Client: The target is an Hpt domain-containing protein from Hydrogenophaga: MFDPSKLELLIGPAPDAQRHVLEKLVEELRAALPAMQQACQENQWQVVQNYAHKYRGTSAVVGASSCAEVLGLLEHAIIVSETQPVPQLLASLNEAIANFEHAVIVHLQTLGALNERPDNH

The starting binder is a nanobody: QVQLVESGGGLVQAGGSLRLSCAASRSITGIIIMGWYRQAPGKQRELVADIWSVLGTNYADSVKGRFTIARDNAKNTAYLQMNSLKPEDTAVYYCNAVSGGPGSPPLWGQGTQVTVSS

The predicted pose of the binder on its target:
């Protein structure tokens, strides 16, 4: 899920600033997922953990709560050497990214409507 | 106890340049965002620029193309290069840092004065 209030507190309500951060995170997570899936298939658990660690903090700060939760579960599973659920957790991450991307689109459309922009440029 | 210390402020003529530095008093592992805000007398504090560990940089429209933020993670230091300075850039500049830890408030410096004369 996505909690926009966290990002608004950090960088304010300006649509362009929020768009930059939110769209970049979606882009980064969508690129990271196939890399994590490939690493999982090759039993490269430290690579999966490194990706999960890299994006967990940023996802939490931005308010991408479901992404941050699944990334934390991925880290934990590898730390405790219980890697059987990792493929299911990656499937859950895929769903969380898709839901986050959808919520970002809706949120940015709402900000655009509230913060009118000139159309004649 | 971690503190942020700004430096590099001062008086400069319009069209000139300054470089601000913001150094942590000790290593800050897990810093997600470092950034600069400014506040002129009688105005609200505004974001000038920030740099995210993963997501890159953001700039206020009023400074795009003139200011550049950079981060040296080995030194836990952010820099703000300010070129083509205008009198409107006169303000106290504050550095901040945000970690990804739960319940961790942003860290703020005490500020450094930048004055741009005509």
């Amino acid at each position: 899920m996505f909690d926009p209030s966290k990002l608004e507190l950090l960088i304010g309500p300006a649509p362009d600033a929020q768009r930059h951060v939110l769209e970049k995170l979606v882009e980064e997570l969508r690129a990271a997922l196939p890399a994590m899936q490939q690493a999982c298939q090759e039993n490269q658990w430290q690579v999966v953990q490194n990706y999960a660690h890299k994006y967990r903090g940023t996802s939490a700060v931005v308010g991408a709560s479901s992404c941050a939760e699944v990334l934390g579960l991925l880290e934990h599973a590898i730390i405790v050497s219980e890697t059987q659920p990792v493929p299911q957790l990656l499937a859950s991450l895929n769903e969380a990214i898709a839901n986050f991307e959808h919520a970002v689109i809706v949120h940015l459309q709402t900000l655009g409507a509230l913060n009118e922009r000139p159309d004649n440029h | 106890q971690v503190q942020l210390v700004e430096s590099g402020g001062g008086l400069v003529q319009a069209g000139g340049s300054l470089r601000l530095s913001c150094a942590a008093s000790r290593s800050i592992t897990g810093i997600i965002i470092m950034g600069w805000y400014r506040q002129a007398p009688g105005k609200q504090r505004e974001l000038v620029a920030d740099i995210w560990s993963v997501l890159g940089t953001n700039y206020a429209d009023s400074v795009k193309g003139r200011f550049t933020i950079a981060r040296d993670n080995a030194k836990n230091t952010a820099y703000l290069q300010m070129n083509s300075l205008k009198p409107e850039d006169t303000a106290v500049y504050y550095c901040n840092a945000v970690s990804g830890g739960p319940g961790s408030p942003p860290l703020w410096g005490q500020g450094t004065q930048v004055t741009v004369s005509s």

Where do they meet?

Consultant: On the target's helices, where L7, L10, I11, V21, L25, V61 and V62 offer nonpolar surface alongside G57, T58 and polar residues such as H20, K24 and K54. Binder W52 in CDR2 lies against target L7, V21, T58, V61 and V62. Numbering runs sequentially along each chain, not by an antibody scheme. The structures, and every verdict on binding, are computed rather than measured.

Client: Binder G30 has no steady contact, and V98 grazes target L10. G to N at position 30 with V to A at position 98 would impair recognition. True?

Consultant: Not true; predicted recognition improves, making this the best design so far. N30 brushes target H53, and A98 rests on target L10 and V61. Either substitution could be responsible.

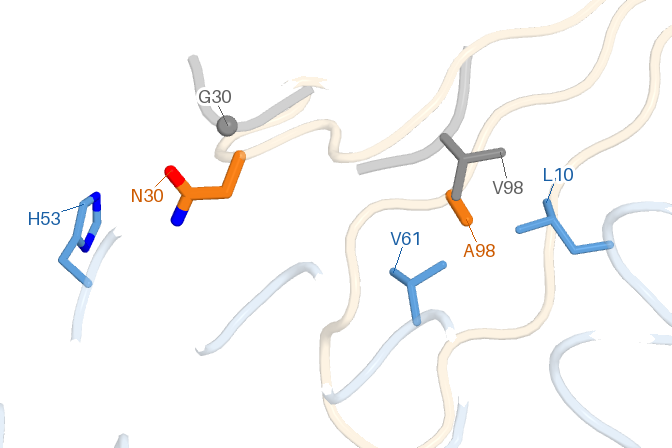
Substitutions at 30 and 98 near target L10, H53 and V61, with old side chains gray, new ones orange and target residues blue. Only one of the repeated predictions is pictured each time, with dashes for its possible hydrogen bonds; the description keeps to bonds found in a majority of the models.

Client: Binder S53 just reaches target T58. Would S to N at position 53 make a stronger or weaker binder?

Consultant: Neither; predicted binding is comparable, so S53 stays. N53 hydrogen-bonds to target T58, perhaps only replacing a bond to water.

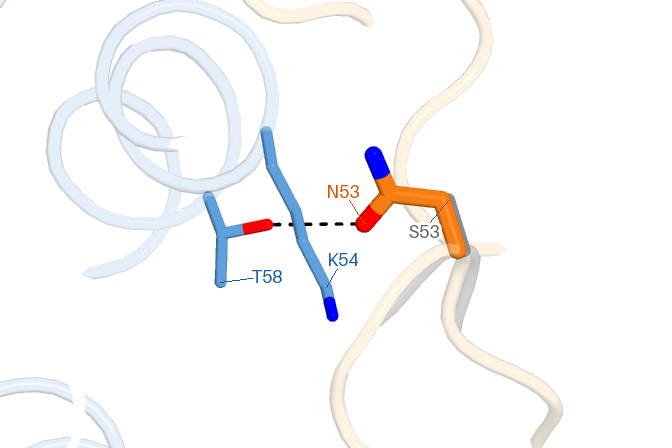
S to N at position 53, with target K54 and T58.

Client: Binder I33 in CDR1 rests on target L10. Is I to Y at position 33 an upgrade?

Consultant: Yes, a predicted upgrade, and it is kept. Y33 reaches target L10 and I11, while binder V54 gains target T58. The ring probably covers the nonpolar patch better.

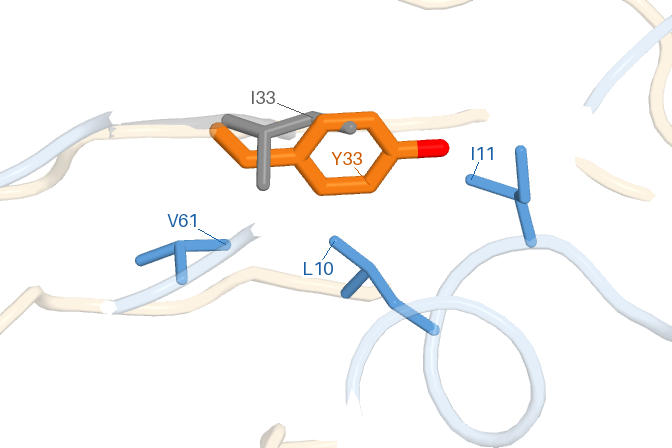
I to Y at position 33, with target L10, I11 and V61.

Client: Binder Y33 touches target L10 and I11; V54 touches target K54, Y55 and T58; L55 touches target K24, L25 and T58. Y to Q at position 33, V to E at position 54 and L to Y at position 55 would impair recognition. True?

Consultant: True, predicted recognition is greatly impaired. Q33 loses target I11 and E54 keeps only target K54. That lost packing may outweigh binder Y55's new contact with target E28 and backbone hydrogen bond to H20.

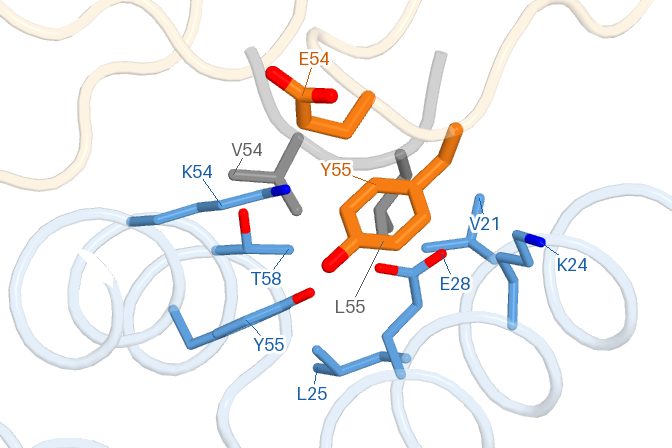
Substitutions at 54 and 55, with target K24, L25, E28, K54, Y55 and T58.

Client: Binder Y33 covers target L10 and I11, and A98 now meets target V61. With Y to L at position 33 and A to V at position 98, stronger or weaker?

Consultant: Weaker, as modelled. V98 keeps target V61, but L33 loses target I11 and binder P106 leaves target L10. Thinner coverage of that patch is a plausible cause.

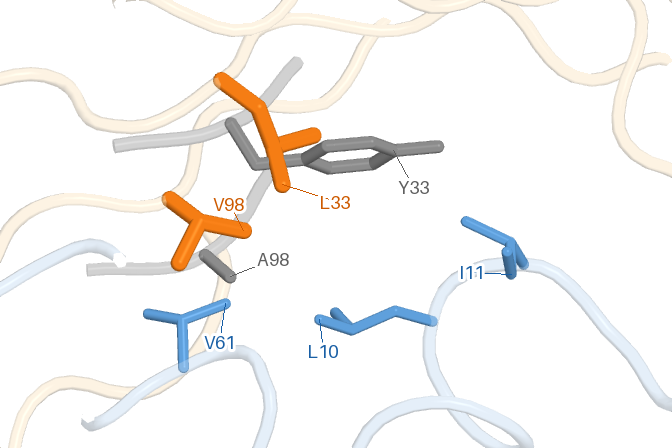
Substitutions at 33 and 98, with target L10, I11 and V61.

Client: Binder V54 sits against target K54, Y55 and T58. Is V to S at position 54 an upgrade?

Consultant: No, more of a sidegrade in the predictions, so it is not adopted. Serine keeps target K54 and Y55 and hydrogen-bonds to T58, apparently an even trade for packing.

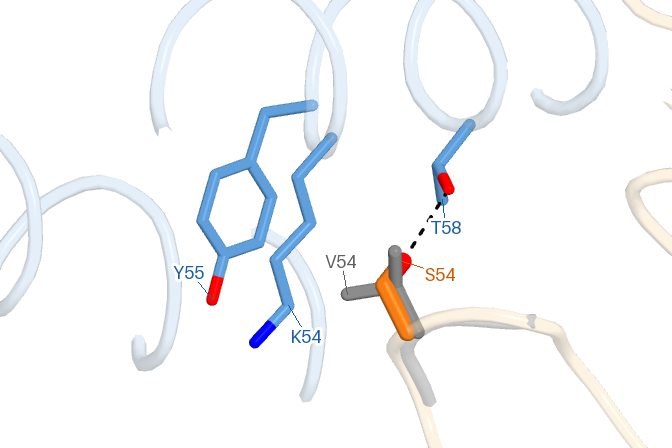
V to S at position 54, with target K54, Y55 and T58.

Client: Binder L55 lies on target K24, L25 and T58. L to Y at position 55 would impair recognition. True?

Consultant: True, recognition is expected to suffer. The tyrosine hydrogen-bonds to the target backbone at V21 and L25, but binder W52 loses target T58, and V54 loses target K54 and Y55. Accommodating it seems to unsettle its neighbours.

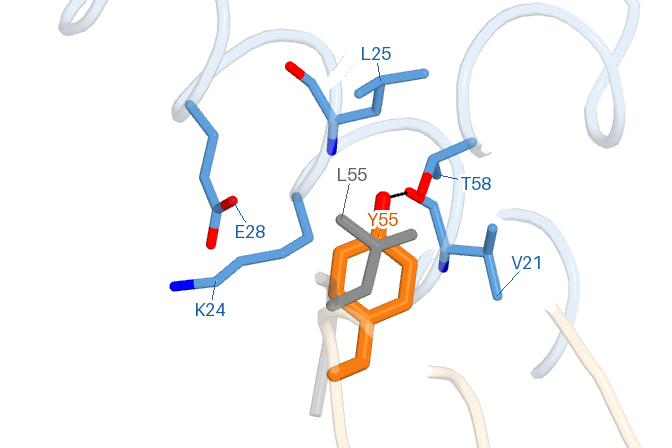
L to Y at position 55, with target V21, K24, L25 and T58.

Client: Binder I32 covers target G57, T58 and V61. With I to V at position 32, stronger or weaker?

Consultant: Stronger by prediction, and this becomes the best design so far. Valine keeps those contacts, and binder N30 gains a hydrogen bond to target H53. A slightly smaller side chain may let CDR1 settle better.

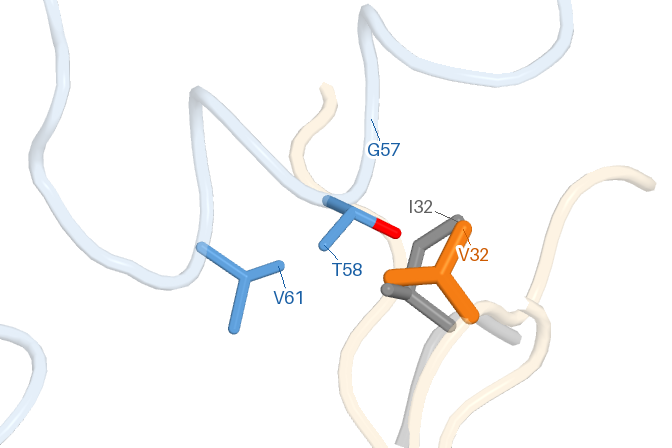
I to V at position 32, with target G57, T58 and V61.

Client: Binder V32 holds those contacts, N96 grazes target L10, and S99 skims target G57 and V61. Is V to A at position 32, with N to T at position 96 and S to K at position 99, an upgrade?

Consultant: No, a large predicted downgrade. A32 keeps only target G57, T96 has no stable contact, and K99 brushes target V61. Binder S53 gains a hydrogen bond to target T58. Alanine may be too small, though its effect is not isolated.

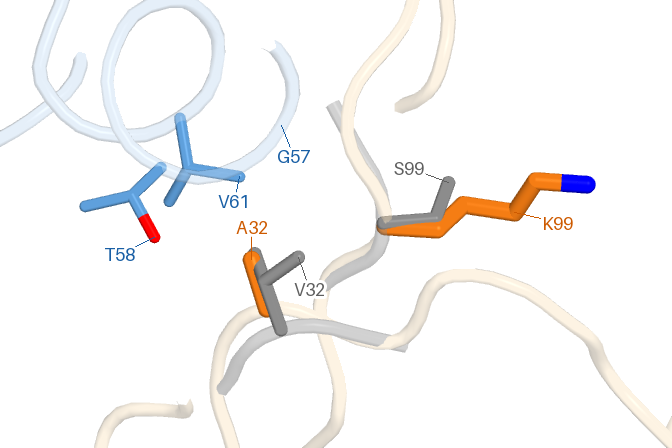
Substitutions at 32 and 99, with target G57, T58 and V61.

Client: Binder G100 in CDR3 skims target R56, G57, A60 and V61. G to I at position 100 would impair recognition. True?

Consultant: True, computed recognition is impaired. I100 presses on target G57, and binder A98 gains target L10. Glycine's size or flexibility probably suits this close approach better.

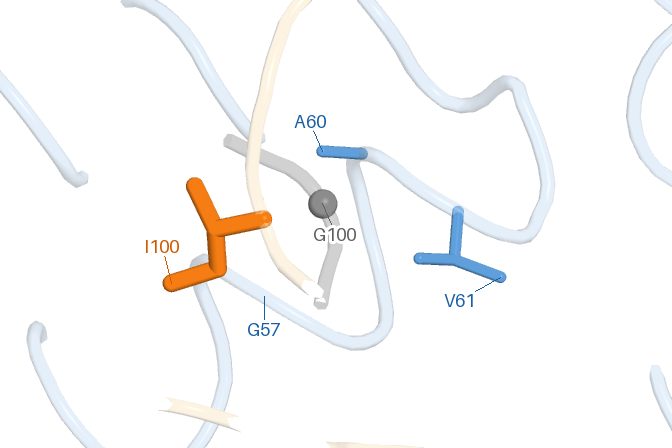
G to I at position 100, with target G57, A60 and V61.

Client: Binder Y33 now rests on target L10, and G100 skims the helix around target G57. With Y to L at position 33 and G to I at position 100, stronger or weaker?

Consultant: Much weaker, as predicted. Both still meet those residues, but binder W52 loses target L7 and V61, and binder N30 loses its hydrogen bond. The leucine appears to compound the isoleucine's cost.

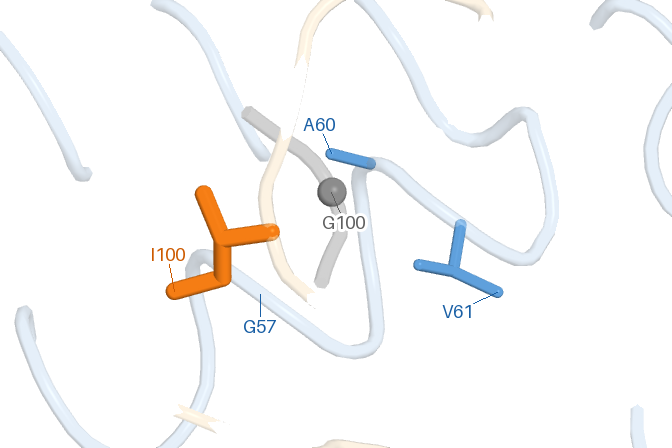
This mutant's G to I at position 100, with target G57, A60 and V61.

Client: Binder V54 touches target K54, Y55 and T58, A98 meets target V61, and P105 has no steady partner. Is V to S at position 54, with A to V at position 98 and P to E at position 105, an upgrade?

Consultant: Yes, a predicted upgrade, and all three carry forward. Binder S54 and S53 hydrogen-bond to target T58, V98 covers target L10 and V61, and binder S104's backbone bonds to target K6. E105 makes no lasting contact, and N30 loses its bond to target H53. The new contacts may help, but no single substitution can be credited.

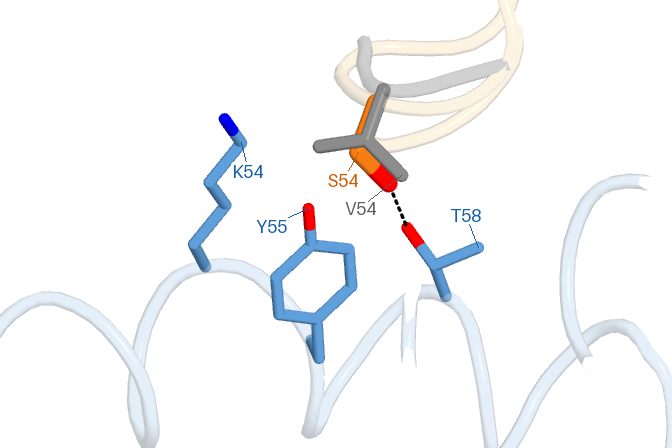
V to S at position 54, with target K54, Y55 and T58.

Client: Binder W52 spans target L7, V21, T58, V61 and V62; S54 meets target K54, Y55 and T58. W to I at position 52 with S to F at position 54 would impair recognition. True?

Consultant: True, severely, in the predictions. No reliable binding arrangement emerges, so contacts cannot explain it. Losing the broad ring or crowding position 54 could each contribute.

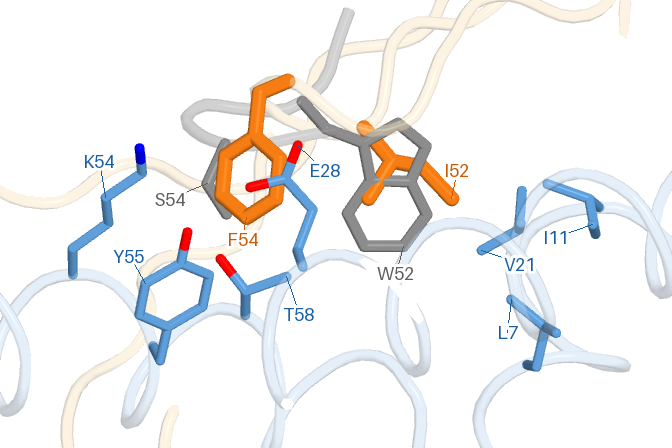
Substitutions at 52 and 54, with target L7, V21, K54, Y55 and T58.

Client: Binder L55 touches target K24, L25 and T58; V98 touches target L10 and V61. With L to W at position 55 and V to M at position 98, stronger or weaker?

Consultant: Neither; modelled binding is comparable, so the best design so far stands. W55 adds target V21 and E28, and M98 adds target K6. Losses may offset these: binder L47 leaves target I11, and S53 loses its bond to target T58.

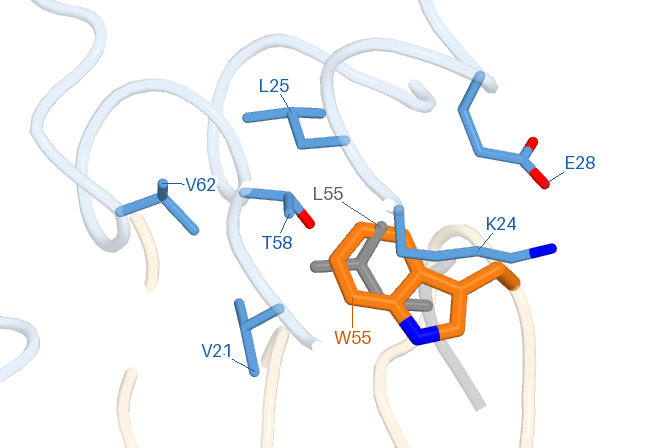
L to W at position 55, with target V21, K24, L25, E28 and T58.

Client: Binder D50 grazes target I11, N96 target L10, and G100 target G57, A60 and V61. Is D to M at position 50, with N to I at position 96 and G to Y at position 100, an upgrade?

Consultant: No, a steep predicted downgrade. M50 meets target V21, I96 brushes target L10, and Y100 lies along the helix, hydrogen-bonding to target R56. However, binder L47 loses target I11 and S104 loses target K6, suggesting that added bulk disturbs the fit.

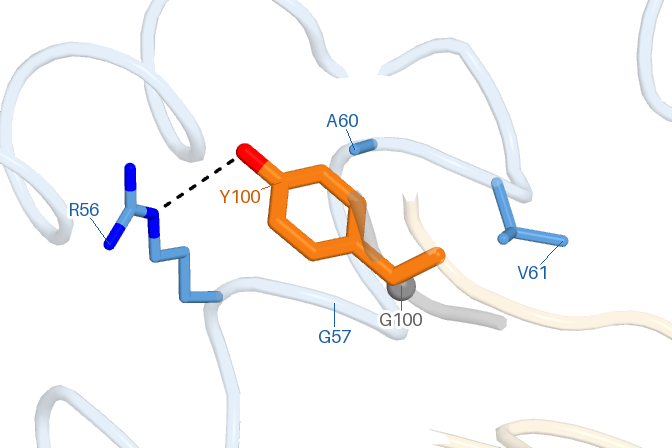
G to Y at position 100, with target R56, G57, A60 and V61.

Client: Binder Y33 rests on target L10. Y to L at position 33, alone, would impair recognition. True?

Consultant: True, predicted recognition falls sharply. L33 only grazes target L10, and binder S53 loses its bond to target T58. Leucine seems to lack the ring's reach.

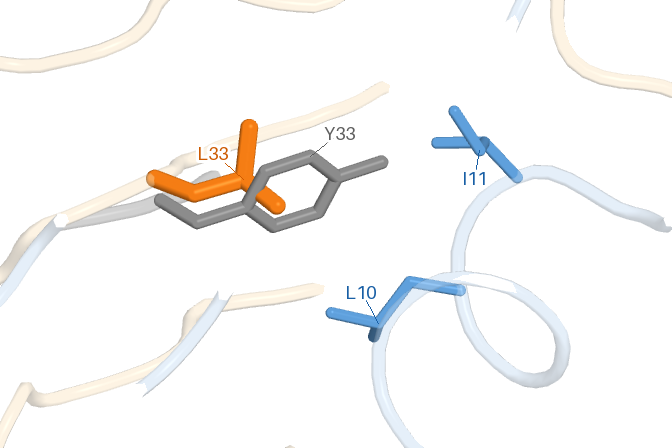
Y to L at position 33, with target L10 and I11.

Client: Binder G100 lightly touches target G57, A60 and V61. With G to V at position 100, stronger or weaker?

Consultant: Weaker, as computed. Valine presses on target G57 like isoleucine, again suggesting little room for a side chain.

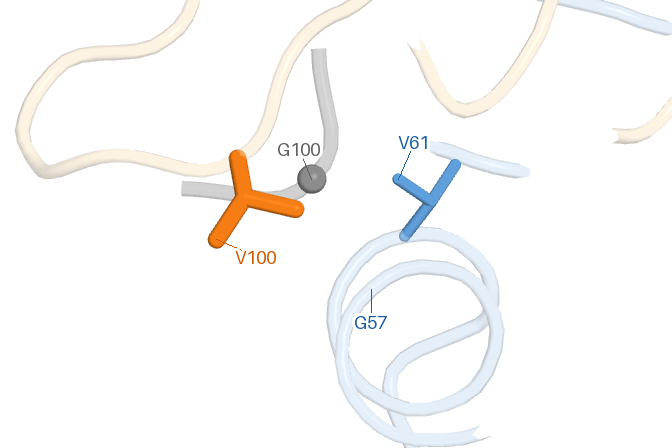
G to V at position 100, with target G57 and V61.

Client: With binder Y33 still on target L10, is Y to E at position 33 an upgrade?

Consultant: No, a large predicted downgrade. E33 still meets target L10, but binder L47 loses target I11 and S53 loses its bond to target T58. A charge probably suits this nonpolar patch poorly.

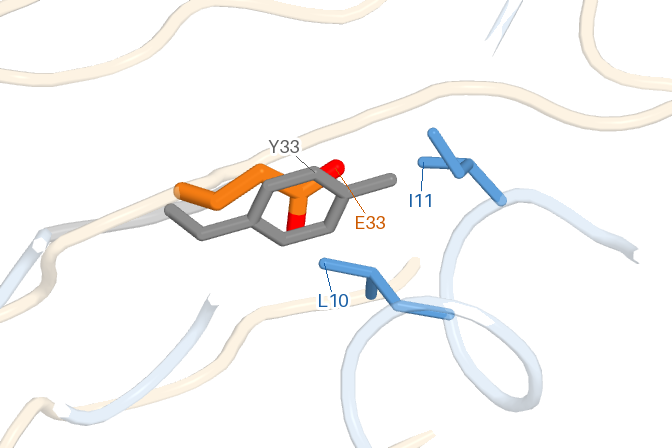
Y to E at position 33, with target L10 and I11.

Client: Which design is best overall?

Consultant: The one carrying N30, V32, Y33, S54 and E105, with position 98 back to V. Its predicted binding is far better than the start's, with a confidently modelled interface: QVQLVESGGGLVQAGGSLRLSCAASRSITNIVYMGWYRQAPGKQRELVADIWSSLGTNYADSVKGRFTIARDNAKNTAYLQMNSLKPEDTAVYYCNAVSGGPGSEPLWGQGTQVTVSS

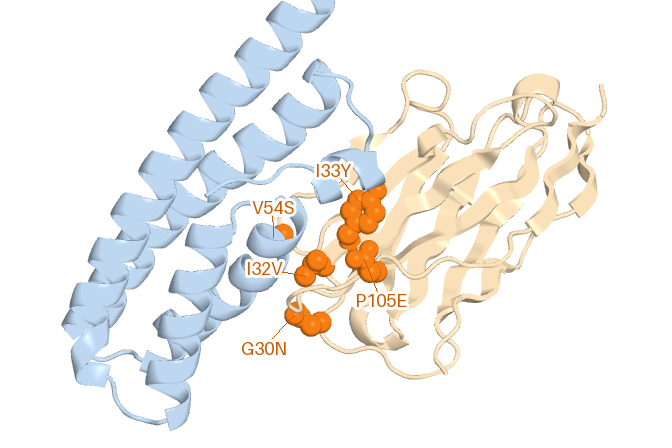
The final complex, target pale blue and binder pale orange, with side chains that differ from the start as orange spheres.

Client: What does this target want from a binder?

Consultant: The predictions favor nonpolar cover for target L10, V61 and their neighbours: aromatic Y33 and W52, with compact V32 and V98. Binder L55 suits target K24 and L25, while small polar S53 and S54 bond to target T58, though valine also serves at 54. Binder Y37, N58 and S104 add hydrogen bonds to target L10, H20 and K6, respectively.

They also favor keeping binder G100, and avoiding leucine or glutamate at 33 and tyrosine at 55. Alanine at 32 and replacing W52 look risky, though both appear only in combined mutants. A new contact seems worth little if it displaces those around it.